Researcher: This site asks a binder to cover exposed aromatic and aliphatic side chains while also satisfying the acidic residues and backbone groups around them. The target is a MoaD/ThiS family protein from Flavobacteriaceae, and the binder is a 75-residue minibinder that meets it with two helices.

Target sequence: MEITILTFGILSDLLEKEEFQVQLTPEMNVLNFKQYLLENFSKLNGYSNFSVAINETYASDDTIIKEKDIIALIPPVSGG

Starting binder sequence: DEAVRRFIARVLFFLKIALRLIREIRREARSGSSRAAARLYKLAERLESALEILPSEVRRFRRRRARRRRRRRRR

Backbone model:
């Protein structure tokens, strides 16, 4: 299934893209998706605690990603 | 300008996330469930993250425009 990924904040700089598409296996959940990103985009290793929002709503790790979902990668709160 | 439109669309997308988080916080505060405190803390953290992104998006947008103005190279 093809998924559109939006990046925000420092993640846009690290990935050098504000938007891109990836092919994911069906019924992948958010947890597996985060692992996929960390394995395939090594520049994210310093920001492994980023959050995922699906269709404008923060998603739990158990949430199943569906075809044509729009996924946003949101960097963690900066310390201070 | 296409860059401006994209920037506005990204900001609006993020504002919708923040509004939904506020609605969830209000719902959790009224639920009175035993786990509400933990969920409220998590929701507040997410709201902070969302609110920190907007200044970052503005700064990044400004950097891109500054780079375009400096496209003229020293030689």

Modeller: All the structures and binding effects we discuss are computed predictions, not laboratory observations. The target's nonpolar surface includes Leu6, Phe8, Ala72 and Ile74 on strands, and Tyr58, Pro75 and Val77 in loops. Its acidic groups here are Asp13, Glu18 and Glu56.

Researcher: What does Ala50→Val, in the binder's second helix, do?

Modeller: It is predicted to strengthen binding. Alanine only grazes target Tyr58, whereas valine rests against both Tyr58 and Ile74, so its extra methyl groups probably fill space between them. Nearby, binder Ser49 shifts its hydrogen bond from the backbone of target Pro75 to that of Val77. This becomes the best design so far, and each new design starts from whichever holds that place.

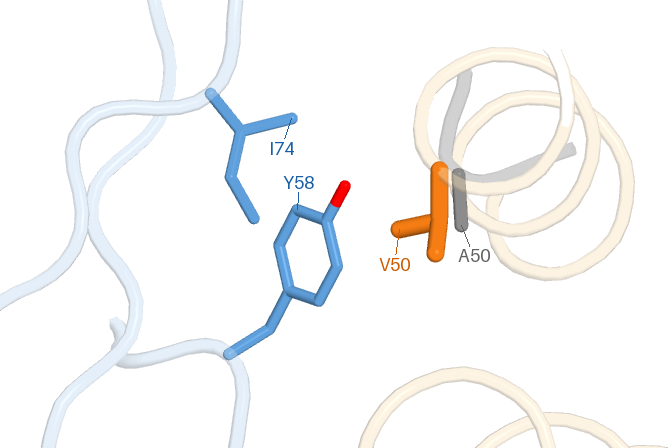
Binder Ala50→Val, with the old side chain gray, the new one orange, and target Tyr58 and Ile74 blue. In every panel, a dashed line is a polar contact in that particular model; the discussion ignores those that don't recur across predictions.

Researcher: And Lys16→Arg, in the first helix?

Modeller: Predicted binding is essentially unchanged. Either side chain lies along target Glu56 and forms a salt bridge with it, so arginine seems to offer nothing extra. Lysine stays.

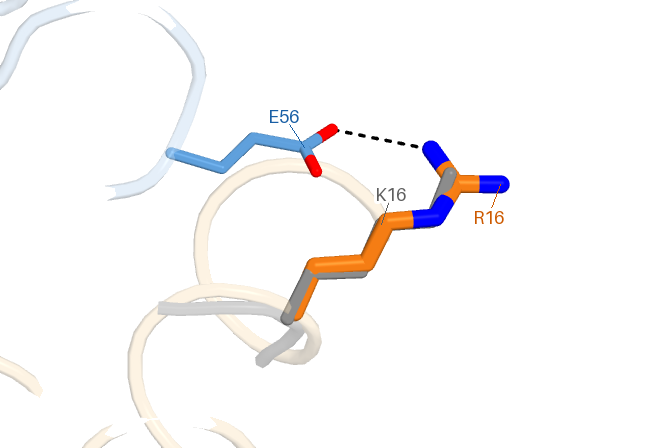
Binder Lys16→Arg beside target Glu56.

Researcher: What about Ser49→Val, in the second helix?

Modeller: The modelled interface is about as good as before. Valine still touches target Val77 but has no hydroxyl to bond to its backbone. Binder Glu48 and Glu52 also lose touch with Val77, and a backbone hydrogen bond between binder Arg46 and target Tyr58 disappears. Added nonpolar surface may offset those losses. The change is not kept.

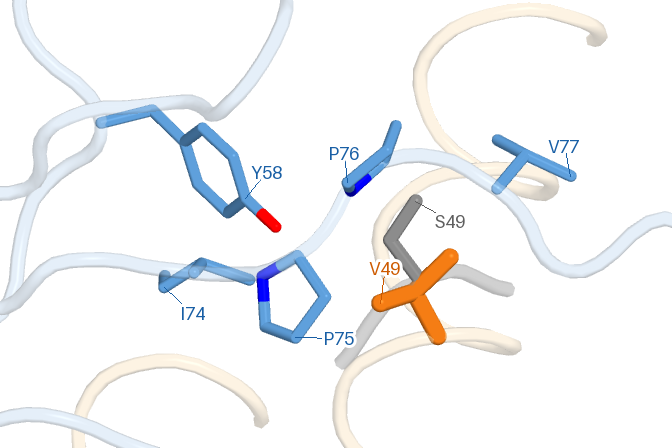
Binder Ser49→Val with target Tyr58, Ile74, Pro75, Pro76 and Val77.

Researcher: How does Arg20→Asn, in the first helix, fare?

Modeller: It makes little difference to predicted binding. Arginine forms a salt bridge with target Glu56 and a hydrogen bond to Thr57, while the shorter, neutral asparagine bonds to the Glu56 backbone. That salt bridge therefore looks replaceable, but the best design so far stands.

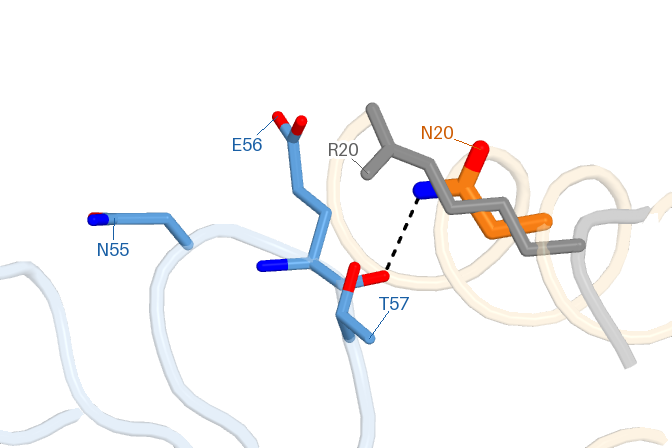
Binder Arg20→Asn near target Asn55, Glu56 and Thr57.

Researcher: Suppose Ser49→Val comes with Ala3→Leu and Arg6→Thr, near the start of the first helix?

Modeller: That is a comparable predicted binder, and it is set aside. Binder position 3 has no persistent target contact either way, and Val49 behaves as it does alone. Threonine gives up Arg6's salt bridge and only brushes target Glu18, suggesting that this charge pair is also dispensable.

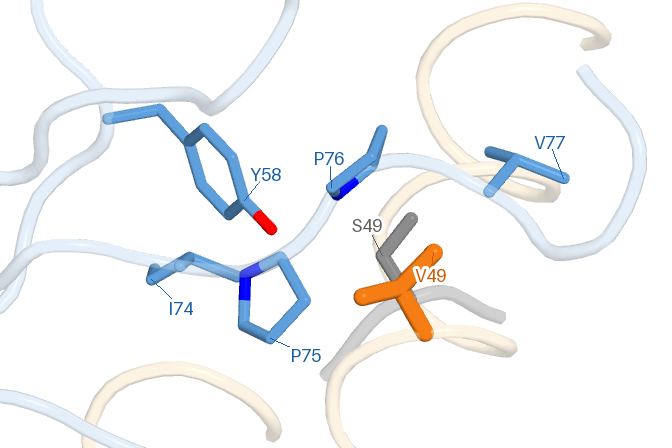
The binder's Ser49→Val change in this combination, with target Tyr58 and Ile74 through Val77.

Researcher: What happens with Arg10→Met, in the first helix?

Modeller: It is predicted to weaken binding, so arginine stays. Arg10 lies against target Phe8 and Glu18 and hydrogen-bonds to the backbones of Thr7 and Glu18. Methionine is long and flexible, but its side chain cannot donate those bonds. That is a plausible cause, though this design cannot be placed reliably on the target, so its contacts are unknown.

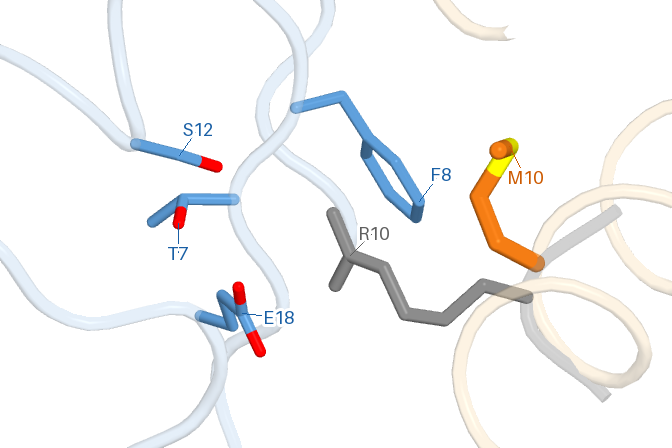
Binder Arg10→Met with target Thr7, Phe8, Ser12 and Glu18.

Researcher: And Arg20→Tyr together with Arg46→Tyr and Glu48→Asp in the second helix?

Modeller: The modelled interface deteriorates, and the changes are dropped. Binder Tyr20 touches target Thr57 but loses arginine's hydrogen bond to it and the salt bridge to Glu56. Binder Tyr46 meets target Tyr58 and Ile74 without the earlier backbone hydrogen bond, while Asp48 still touches target Val77. Binder Val50 also loses contact with Tyr58. The rings may disturb the existing fit, but no single change can be blamed.

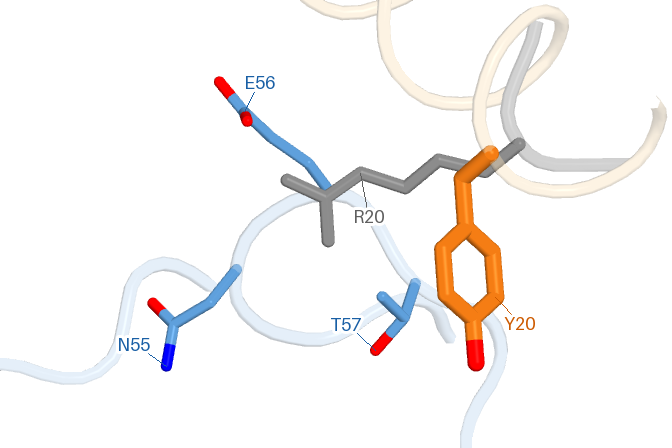
Binder Arg20→Tyr near target Asn55, Glu56 and Thr57.

Researcher: What of Glu45→Trp, Glu48→Val and Ile53→Val, all in the second helix?

Modeller: Predicted binding holds roughly level, and none is adopted. Binder positions 45 and 48 still meet target Val77, and position 53 still meets target Phe8 and Pro75. Binder Ser49 loses its hydrogen bond. Even the large tryptophan finds no new partner, which may be why the set brings no gain.

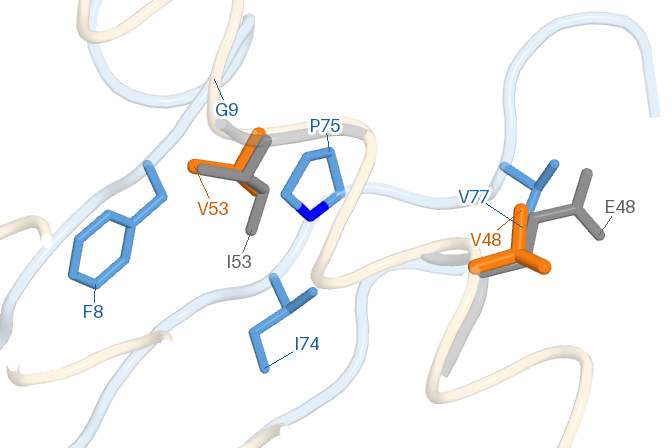
Binder Ile53→Val and Glu48→Val with target Phe8, Gly9, Ile74, Pro75 and Val77.

Researcher: What does Arg10→Glu do?

Modeller: It gives a poorer predicted binder, so it is discarded. No dependable bound arrangement emerges. Glutamate cannot replace arginine's hydrogen bonds to the target backbone and may repel target Glu18. Since neutral methionine also does worse, losing arginine's interactions is a likelier shared explanation than repulsion.

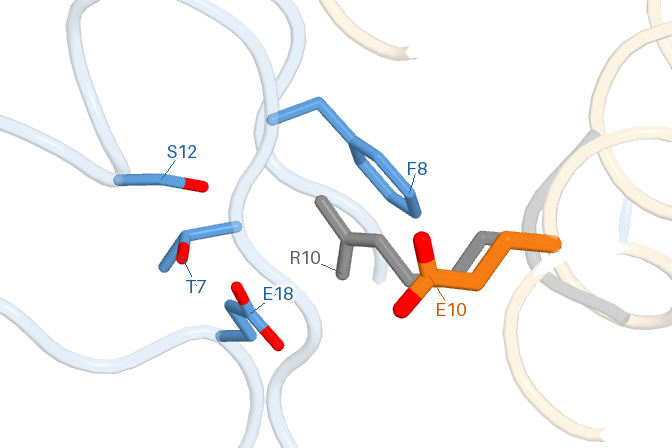
Binder Arg10→Glu with target Thr7, Phe8, Ser12 and Glu18.

Researcher: How about Phe14→Met and Ile17→Leu in the first helix, with Ser49→Val?

Modeller: The modelled interface improves greatly, making this the best design so far. In the design it replaces, Phe14 touches only target Phe8, whereas flexible methionine reaches Ile74 too. Leucine keeps isoleucine's contacts with target Glu56 and Tyr58 and adds Ala53 and Thr57, perhaps because branching farther from the backbone suits this surface. Val49 again touches target Val77. As it is neutral alone, the first-helix pair probably matters, though their shares and any cooperation with Val49 are unresolved.

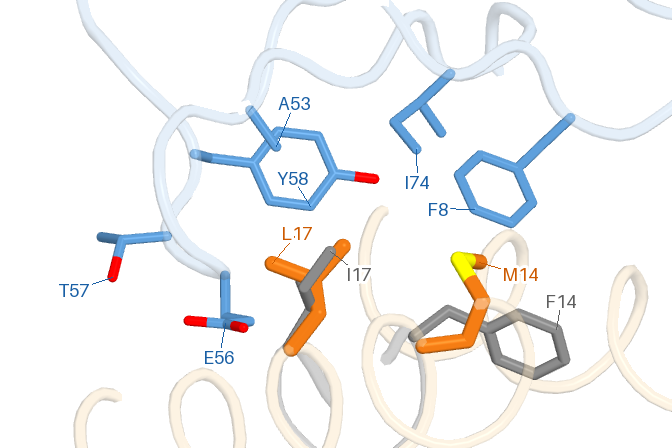
Binder Ile17→Leu and Phe14→Met with target Phe8, Ala53, Glu56, Thr57, Tyr58 and Ile74.

Researcher: From there, what about Phe13→Ile in the first helix, with Arg46→Ile and Arg64→Tyr in the second?

Modeller: Together they are predicted to weaken binding and are not kept. Phe13's ring spans target Leu6, Phe8, Glu56 and Ala72, while isoleucine reaches only Glu56. Tyr64 loses arginine's salt bridge to target Glu18, and Ile46 still touches target Tyr58. Lost nonpolar coverage and the lost charge pair could both contribute.

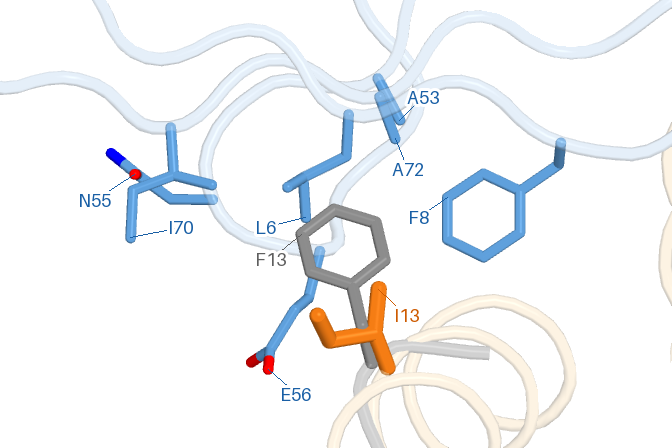
Binder Phe13→Ile amid target residues including Leu6, Phe8, Glu56, Ile70 and Ala72.

Researcher: And Glu28→Gln, farther along the first helix?

Modeller: There is no appreciable shift in predicted binding. Neither side chain makes lasting contact with the target, so removing the charge presumably has little to affect. Glutamate stays.

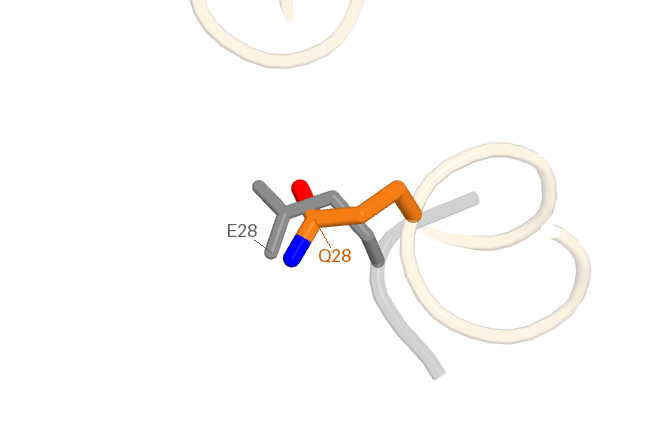
Binder Glu28→Gln, with no target residue close enough to be drawn.

Researcher: What follows from Arg6→Asn, Arg10→Trp and Arg46→Phe?

Modeller: A much poorer predicted binder, which is set aside. Its placement is too uncertain to assign new contacts. In the best design so far, Arg6 only skims target Glu18 and Glu19, and Arg46 leans on target Tyr58. Arg10 has its backbone bonds, a hydrogen bond to target Ser12 and a salt bridge to Glu18. Tryptophan is unlikely to reproduce that network, making it the leading suspect, although it is not tested alone.

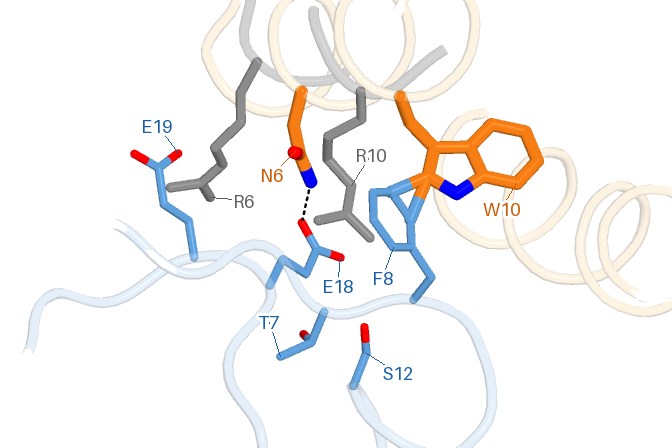
Binder Arg10→Trp and Arg6→Asn with target Thr7, Phe8, Ser12, Glu18 and Glu19.

Researcher: And Arg10→Val, Arg20→Tyr and Ile53→Tyr?

Modeller: These are predicted to weaken binding sharply, so none carries forward. Again the bound geometry is unresolved. Valine is short and nonpolar, unsuited to Arg10's polar network. Tyr20 may sacrifice hydrogen bonds to target Thr57 and the Asn55 backbone, and Tyr53 may crowd target Phe8 and Pro75, where isoleucine sits. These possibilities cannot be separated.

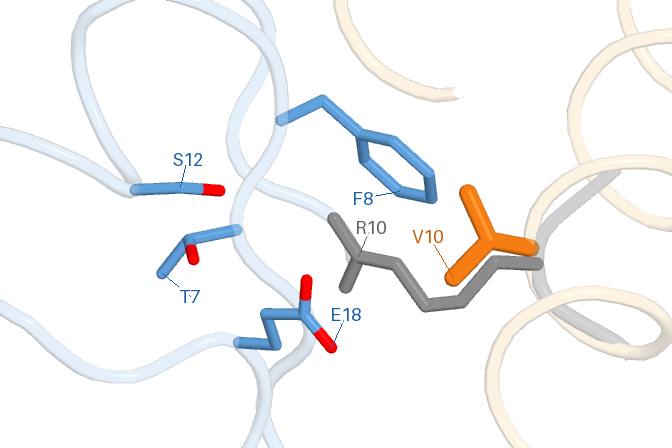
Binder Arg10→Val, laid onto the earlier design's pose, with target Thr7, Phe8, Ser12 and Glu18.

Researcher: What about Arg20→Asn with Glu45→Ala and Pro55→Glu in the second helix?

Modeller: This is a better predicted binder and becomes the best design so far. Asn20 keeps a hydrogen bond to target Thr57 and bonds to the backbone of Glu56 instead of Asn55. Ala45 still touches target Val77, and binder position 55 has no stable contact before or after. The contacts do not readily explain the gain. Replacing proline may steady the helix, and alanine also favors helices, but that is inference. Asn20 alone is neutral in the earlier setting.

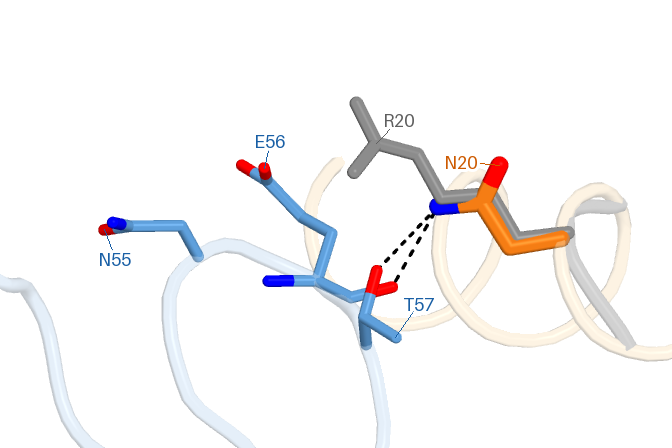
The binder's Arg20→Asn change in this combination, with target Asn55, Glu56 and Thr57.

Researcher: How does Lys16→Arg fare with Arg39→Gln and Arg60→Lys in the second helix?

Modeller: Predicted binding stays about the same, and the changes are not retained. Arg16 adds a salt bridge to target Glu56. Lys60 forms one with target Asp13, which Arg60 only brushes, and binder position 39 stays out of contact. Exposed charge pairs may gain little because water already solvates them well.

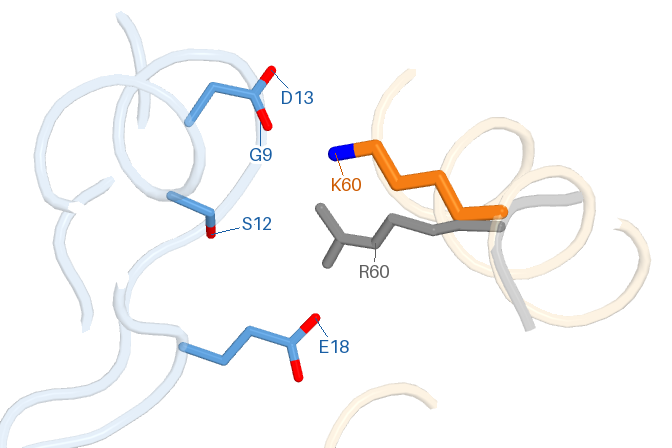
Binder Arg60→Lys near target Gly9, Ser12, Asp13 and Glu18.

Researcher: And Arg60→Lys with Arg35→Ala and Arg67→Glu, also in the second helix?

Modeller: The modelled interface neither improves nor deteriorates appreciably. Lys60 again pairs with target Asp13, while binder positions 35 and 67 engage nothing consistently. The added bridge once more brings no evident benefit, and the best design so far stands.

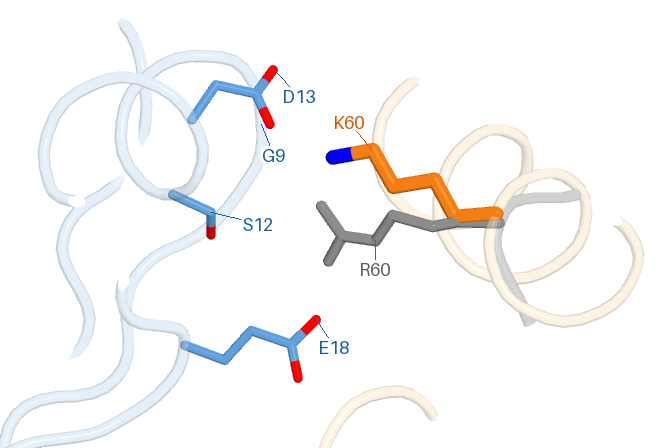
The binder's Arg60→Lys change in this combination, with target Gly9, Ser12, Asp13 and Glu18.

Researcher: What about Arg10→Glu, Leu17→Val and Leu21→Lys, all in the first helix?

Modeller: That is a far poorer predicted binder, and it is discarded. With no trustworthy placement, only the old contacts offer clues. Glu10 is already unfavorable alone. Shorter valine may lose Leu17's reach across target Ala53 and Glu56 through Tyr58, and lysine puts a charge where Leu21 rests on Tyr58. Either could add to the harm.

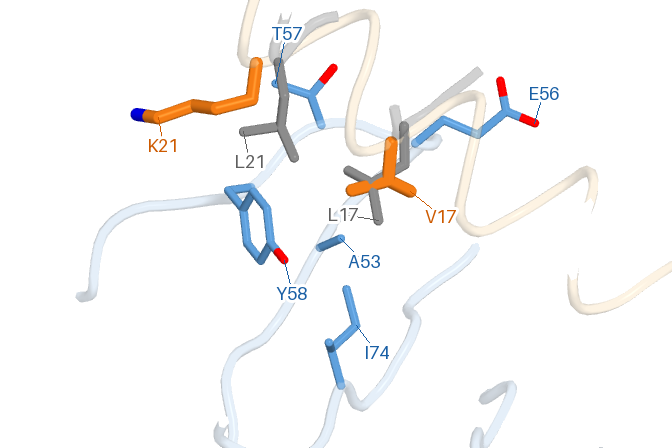
Binder Leu17→Val and Leu21→Lys with target Ala53, Glu56, Thr57, Tyr58 and Ile74.

Researcher: Which design is best overall?

Modeller: The one combining Phe14→Met, Ile17→Leu, Arg20→Asn, Glu45→Ala, Ser49→Val, Ala50→Val and Pro55→Glu. It is a far better predicted binder than the start, and its interface is modelled with confidence.

Final binder sequence: DEAVRRFIARVLFMLKLALNLIREIRREARSGSSRAAARLYKLAARLEVVLEILESEVRRFRRRRARRRRRRRRR

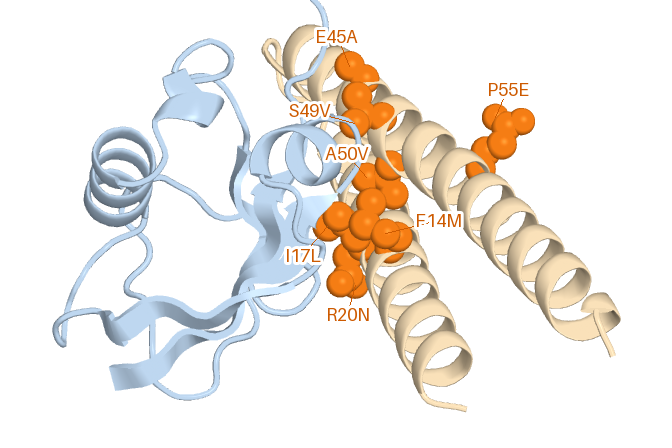
The whole final complex, with the target pale blue, the binder pale orange, and side chains that differ from the start as orange spheres.

Researcher: So what does this target want from a binder?

Modeller: The predictions favor arginine at binder position 10, lying against target Phe8, bonding to the Thr7 and Glu18 backbones and pairing with Glu18's charge. Every design that replaces it fares worse.

Beside it, they favor well-fitted nonpolar side chains. Binder Phe13, Met14 and Ile53 gather around target Phe8; binder Leu17, Leu21 and Val50 cover target Tyr58; and binder Ala45 and Val49 meet target Val77. Only Val50 shows its benefit as a single change. Among the polar contacts, binder position 20 suits a hydrogen-bonding asparagine or arginine, and Arg64 retains a salt bridge to target Glu18.

Designs that add salt bridges at binder positions 16 and 60, or bulk at 45, show no predicted gain. Above all, the predictions argue against losing Arg10. Less certainly, since these changes come in groups, they argue against shrinking Phe13 or Leu17, charging position 21, or putting aromatic rings at positions 20, 46 or 53.